# Designing an antibody against ApaG

The target is the Co2+/Mg2+ efflux protein ApaG from Flavobacteriia.

Target sequence: MTQITALTEGVLIRVSTQFRADVSQTTDSSYFFSYRIDIENQNQFTVQLLHRDWFIFDSLNPTIHVSGEGVVGQQPILESGELYQYTSGCELKSEMGSMHGFYTFKNMETGQLFKVDIPVFQLNFPGKLN

Starting antibody Fv, numbered sequentially along each chain: VH: EVQLVQSGAEVKKPGESLKISCKGSGYSRLGYWLGWVRQMPGKGLEWMGIIYPLNSETRYSPSFQGQVTISADKSITTAYLQWSSLKASDTAMYYCARSTDDNPYMLLYWGQGTLVTVSS VL: DIVMTQTPLSSPVTLGQPASISCRSSQSLETVLGINRLSWLQQRPGQPPRLLIYKASNRASGVPDRFSGSGAGTDFTLKISRVEAEDVGVYYCMQYSLNSATFGGGTKVEIK

Structure prediction before any mutation:
Amino acid sequence: MTQITALTEGVLIRVSTQFRADVSQTTDSSYFFSYRIDIENQNQFTVQLLHRDWFIFDSLNPTIHVSGEGVVGQQPILESGELYQYTSGCELKSEMGSMHGFYTFKNMETGQLFKVDIPVFQLNFPGKLN
Amino acid sequence: EVQLVQSGAEVKKPGESLKISCKGSGYSRLGYWLGWVRQMPGKGLEWMGIIYPLNSETRYSPSFQGQVTISADKSITTAYLQWSSLKASDTAMYYCARSTDDNPYMLLYWGQGTLVTVSS
Amino acid sequence: DIVMTQTPLSSPVTLGQPASISCRSSQSLETVLGINRLSWLQQRPGQPPRLLIYKASNRASGVPDRFSGSGAGTDFTLKISRVEAEDVGVYYCMQYSLNSATFGGGTKVEIK
Repeated sequence: MTQITALTEGVLIRVSTQFRADVSQTTDSSYFFSYRIDIENQNQFTVQLLHRDWFIFDSLNPTIHVSGEGVVGQQPILESGELYQYTSGCELKSEMGSMHGFYTFKNMETGQLFKVDIPVFQLNFPGKLN
Repeated sequence: EVQLVQSGAEVKKPGESLKISCKGSGYSRLGYWLGWVRQMPGKGLEWMGIIYPLNSETRYSPSFQGQVTISADKSITTAYLQWSSLKASDTAMYYCARSTDDNPYMLLYWGQGTLVTVSS
Repeated sequence: DIVMTQTPLSSPVTLGQPASISCRSSQSLETVLGINRLSWLQQRPGQPPRLLIYKASNRASGVPDRFSGSGAGTDFTLKISRVEAEDVGVYYCMQYSLNSATFGGGTKVEIK
């Protein structure tokens, strides 16, 4: 099972991954993975996701930093106990890699910004079945 | 190197349907949006809408909601702009564009344009 | 709804002289993280638009340093320090929120 979790400042992050053979071109060193992120606000106050930072490790290449506003074109506002889910993807040039990072959230009661860790998860090609 | 290649110019009559395409190459896909922009002859730029190809989520400008259909194919390399019934006022240059990682509406890379002419 | 207003509509300039184009938005484009969601595009005659500036002041790859962007909040400026013949065209500002994109009306730069 490829599900990884972390809890930071009352925000629960859950990550699930899938290798996408249907989109990958392994003979051309294209290894595509989708990932699903579940975000649950366990705080008593409302939060808003504002920004994401990803650090992408591809075993044959330098680490890449990807930074952007929101996720999948949204900056979701989560009331106490609310869940938000999205799916995105990452292409590796090698059979192995990992991702980790953080979200920047806003406490909607105080206006204070805080970081929420995205746990490290592996992106491994499952091709050695022999 | 990001490239966006659009389908060729079209000459149509009012009432006909049309589907034009934008194919991306030379880039890592998913996690970014593809958009469509209209430019009527001698006029400025008008944002029509965007699509996230991974899940086909679309967002339309209010001016174009219900007027066109934006879609993507299963390979996630091609986005389409489609009319069910063209009007003479649809005569324009249509550009596709790709956003950056920062924002789905920040149009970074542009296609060459597709001229659509609708006349009796 | 964000309205983008550009001035001037036309900017005839002598080769080698500066040009300045203004863009005003109906509401602030600055995020809580200090990012101004404003781009400048160049459209040369007969060509598709080209990104010049993003985040109000960042030059896109391959854009000459004679192009500079400034401003914050509701007021933004594109400057060309020394206009060259290849700079002829129409310049658009564009706001980009997470819900929409809106273009200014355009400013035509031409050699007089």

All the structures and binding outcomes here come from computation, and none is a measurement.

## CDR-H2 and CDR-L3

Heavy-chain L54 grazes target R20, S88 and G89, so what does L54Y do? It ranks far worse than the parent sequence, meaning the best design so far, and has no reliable predicted pose. The site may not accommodate a large aromatic ring.

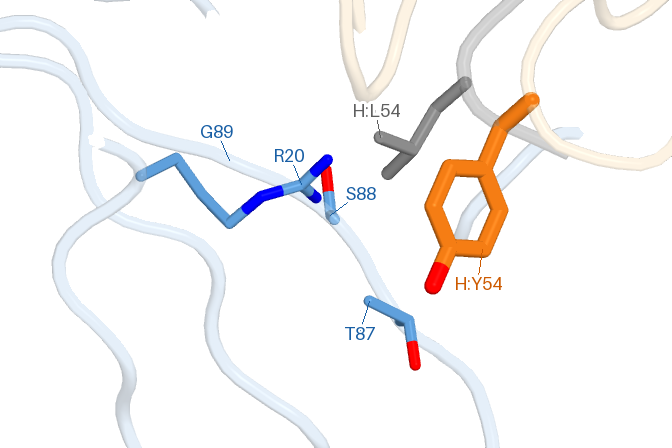
Heavy-chain L54Y, with the old side chain in gray, the new one in orange, and target R20, T87, S88 and G89 in blue. Here and below, any dashes link polar atoms that lie close in one sampled model; the description keeps to bonds found in a majority of the models.

What about light-chain L98V, where the leucine has no consistent contact with the target? The mutation is predicted to be tolerated, but brings no gain and is not kept. Valine makes no lasting contact either, which probably explains the tie.

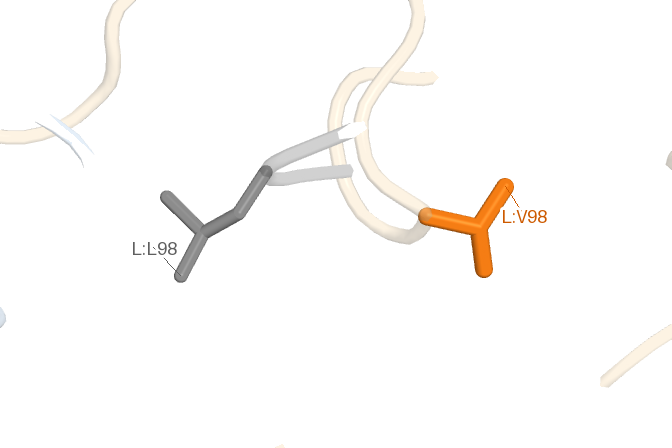
Light-chain L98V, with the old binder laid onto the new pose and no target residue near enough to draw.

How does heavy-chain L54S fare, putting a small side chain in place of the leucine near target S88? Predicted affinity falls sharply, again without a dependable pose. Since tyrosine and serine both do badly, leucine's size and hydrophobicity may matter more than its faint contacts suggest.

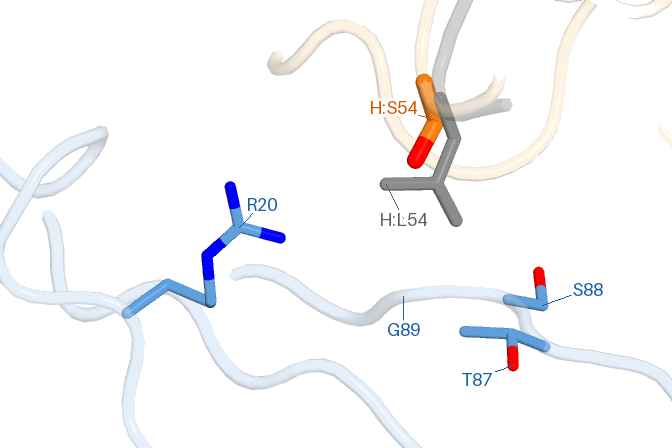
Heavy-chain L54S, laid onto the earlier pose beside target R20, T87, S88 and G89.

## CDR-H3 and CDR-H1

Heavy-chain D102 brushes target S67, G68 and E69, so what follows when D102E lengthens it? The design ranks better and becomes the parent sequence. Glutamate keeps those light contacts and just reaches target R52, while light-chain R37 gains a hydrogen bond to target Q75. The extra carbon plausibly brings the negative charge nearer the target's arginine.

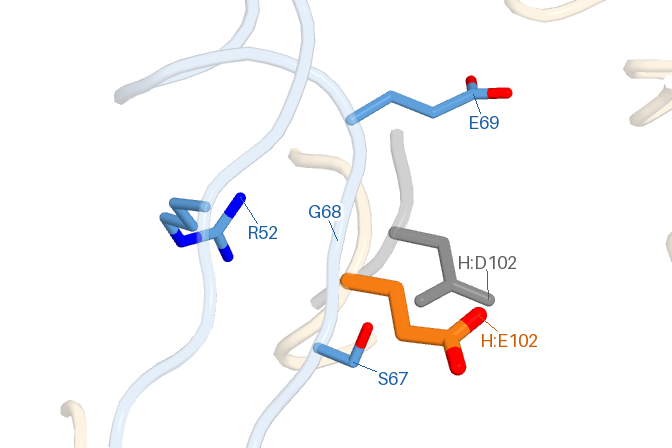
Heavy-chain D102E with target R52, S67, G68 and E69.

What happens when heavy-chain L30, which rests against target I56 and V66, takes on a charge through L30D? This is predicted to be severely damaging, and no trustworthy pose emerges. A likely reason is the cost of stripping water from a carboxylate to place it against hydrophobic side chains.

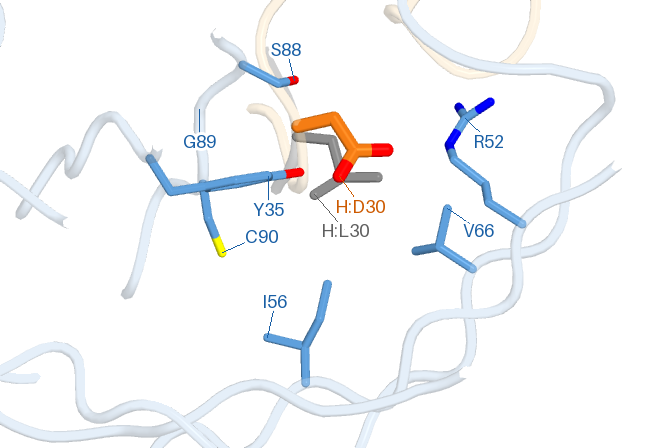
Heavy-chain L30D among target residues including I56, V66 and C90.

## The light-chain loops and their heavy-chain partners

Does light-chain N99T matter, given that the asparagine only skims target G73? Predicted affinity rises, and the mutation is kept. Threonine has no stable target contact, so the benefit is probably indirect. Heavy-chain Y52 trades packing at target S88 and a hydrogen bond to the G89 backbone for packing at V72. Heavy-chain R59 settles against target G73, while light-chain I35 loses contact with target E69.

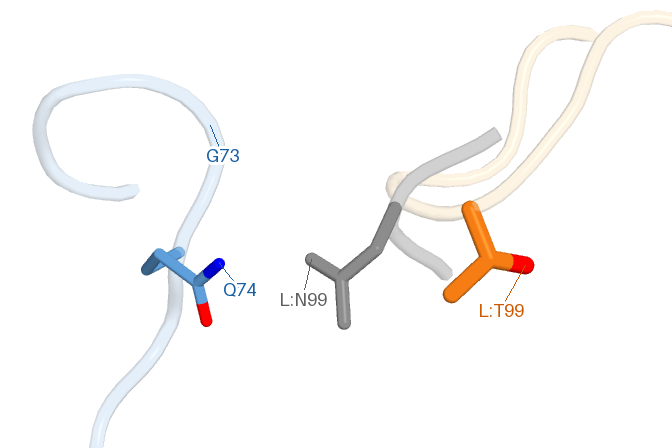
Light-chain N99T with target G73 and Q74.

Light-chain L33 nestles against target L50, H51 and L113, so how does L33P compare? It ranks far worse, and the antibody cannot be placed with confidence. Proline likely removes leucine's hydrophobic reach and may also distort CDR-L1.

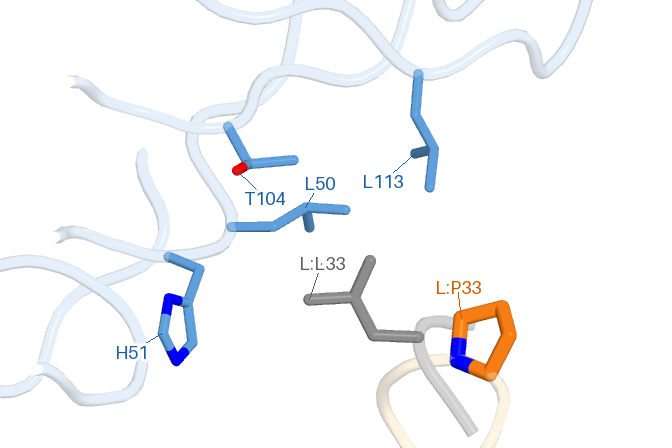
Light-chain L33P, laid onto the earlier pose beside target L50, H51, T104 and L113.

What does heavy-chain N103S do to a position that hydrogen-bonds to target E69? Predicted affinity falls, so asparagine stays. Serine finds no steady partner, and heavy-chain R59 loses its packing against target G73. In this loop, serine seems too short to preserve the bond.

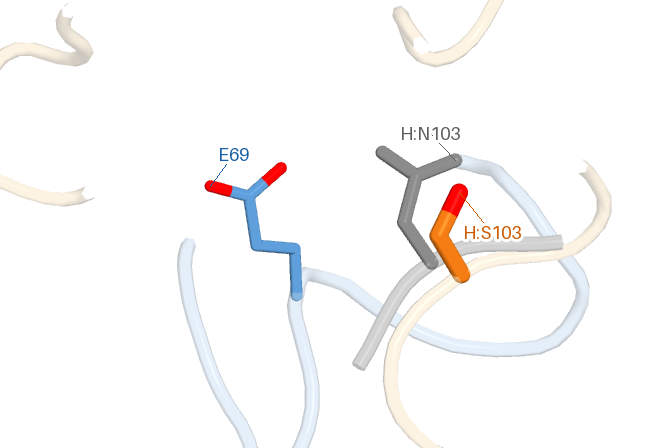
Heavy-chain N103S with target E69.

Light-chain V32 leans on target L50, so what comes of enlarging it with V32F? The variant ranks far worse. Phenylalanine touches target L50, H51, T104 and L113, but light-chain L33 loses target L50 and heavy-chain Y52 loses target V72. The ring may win its contacts by displacing a neighbor and shifting the antibody.

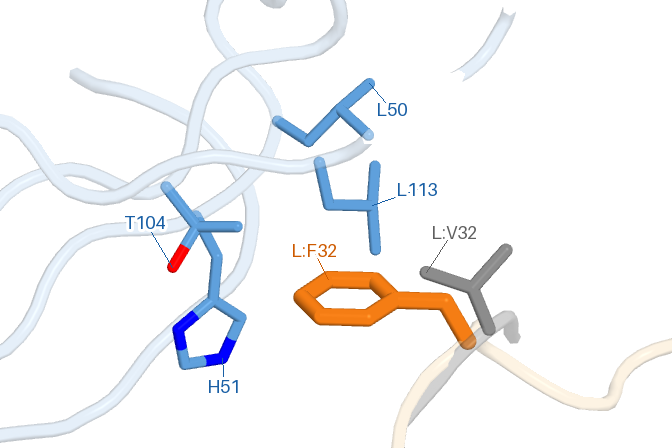
Light-chain V32F with target L50, H51, T104 and L113, the old binder laid onto the new pose.

What if heavy-chain R29M is paired with light-chain L98S, when the arginine grazes target E91 and the leucine now lies against target G73 and Q75? Predicted affinity holds about level, and neither mutation is kept. Methionine makes no consistent contact, and serine only brushes target G73. Heavy-chain L30 also exchanges target C90 for V23. Gains and losses may cancel, but this trial cannot separate the mutations.

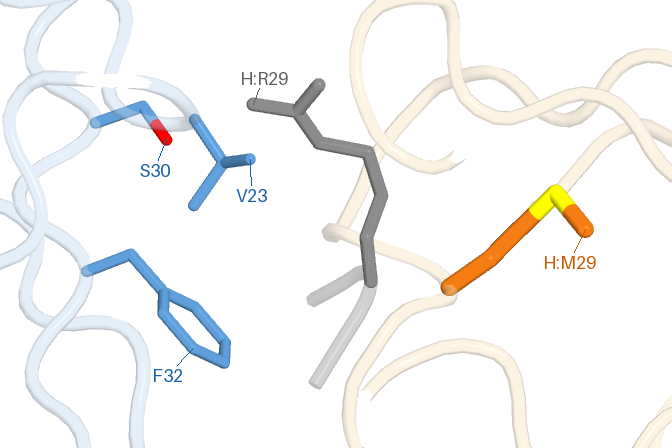
Heavy-chain R29M with target V23, S30 and F32.

## CDR-H3 around target R52

Heavy-chain D101 hydrogen-bonds through its backbone to target R52 and sits against V66, so what does neutralizing it with D101N do? The mutation is predicted to be advantageous and joins the parent sequence. Both contacts persist, so they do not explain the gain. Perhaps a neutral amide is easier to bury beside valine.

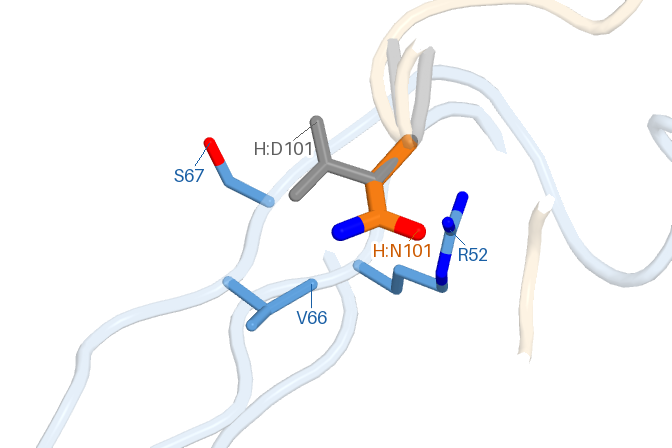
Heavy-chain D101N with target R52, V66 and S67.

How do heavy-chain N103S and M106P fare together, replacing the asparagine bonded to target E69 and a methionine with no regular target contact? The pair ranks better, and both are carried forward. Serine now hydrogen-bonds to target R52, while proline makes no stable contact. Heavy-chain Y27 gains hydrogen bonds to target N61 and the E91 backbone. Heavy-chain E102 loses a backbone hydrogen bond with target E69, but also escapes its like charge.

Proline may reshape the loop to suit serine, which ranks worse when tried alone. However, M106P is never tried by itself and the parent sequence has since acquired D101N, so neither mutation can take the credit.

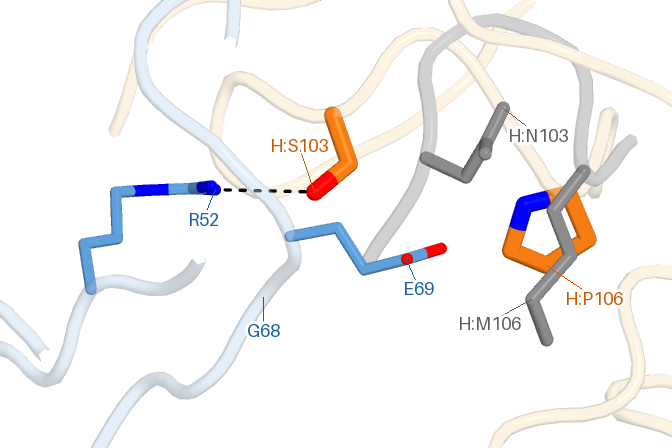
Heavy-chain N103S and M106P with target R52, G68 and E69.

## The hydrophobic contacts of CDR-L1 and CDR-H1

What does light-chain V32E do in place of the valine against target L50? It ranks about the same, and the parent sequence stands. Glutamate still touches target L50 and adds packing and a salt bridge with K106. Its flexible chain may fit where phenylalanine's ring does not, with the cost of shedding water offsetting the salt bridge.

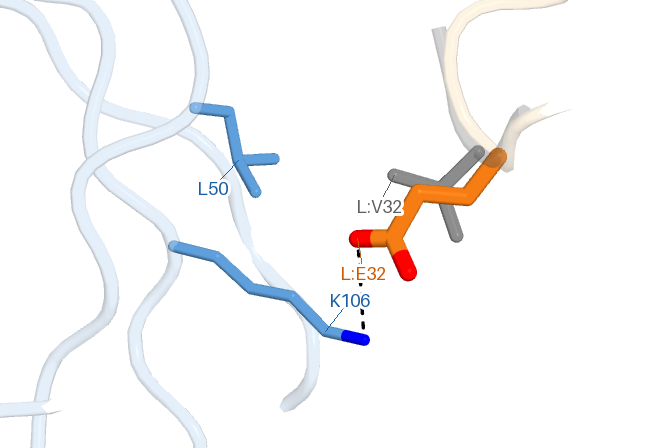
Light-chain V32E with target L50 and K106.

Heavy-chain L30 lies against target I56, V66 and C90, so what happens when L30I moves its branch point? Predicted affinity falls, and leucine stays. Isoleucine keeps target I56 and picks up W54, but loses V66 and C90. Together with L30D, this suggests that the site selects for shape as well as hydrophobicity.

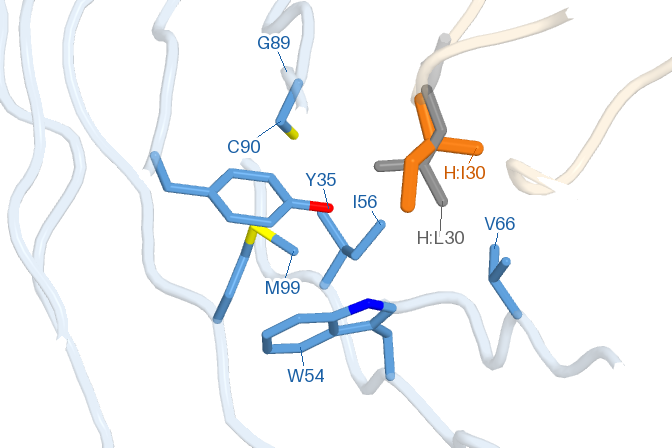
Heavy-chain L30I among target residues including W54, I56, V66 and C90.

## The whole interface

The best design carries heavy-chain D101N, D102E, N103S and M106P, plus light-chain N99T. It ranks far better than the start, with a confidently predicted interface.

Final sequence: VH: EVQLVQSGAEVKKPGESLKISCKGSGYSRLGYWLGWVRQMPGKGLEWMGIIYPLNSETRYSPSFQGQVTISADKSITTAYLQWSSLKASDTAMYYCARSTNESPYPLLYWGQGTLVTVSS VL: DIVMTQTPLSSPVTLGQPASISCRSSQSLETVLGINRLSWLQQRPGQPPRLLIYKASNRASGVPDRFSGSGAGTDFTLKISRVEAEDVGVYYCMQYSLTSATFGGGTKVEIK

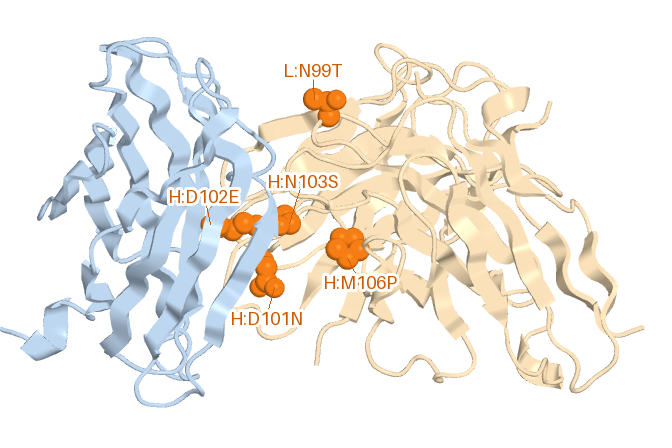
The final complex, with the target in pale blue, the binder in pale orange and side chains that differ from the start as orange spheres.

The predictions favor leucine at heavy-chain 30 against target I56, V66 and C90, at heavy-chain 54 against target S88, and at light-chain 33 against target L50 and H51. Light-chain 32 accepts valine or glutamate, and light-chain 99 prefers threonine to asparagine.

In CDR-H3, they favor polar residues gathered around target R52. Heavy-chain N101 offers a backbone hydrogen bond while carrying no charge, and S103, accompanied by P106, adds another bond. Heavy-chain E102 ends up forming a salt bridge with target R52 and hydrogen bonds to Y35, W54 and S88.

The predictions argue against aspartate or isoleucine at heavy-chain 30, tyrosine or serine at heavy-chain 54, proline at light-chain 33 and a bulky ring at light-chain 32. Overall, they favor keeping the aliphatic contacts intact while tuning length and charge around target R52.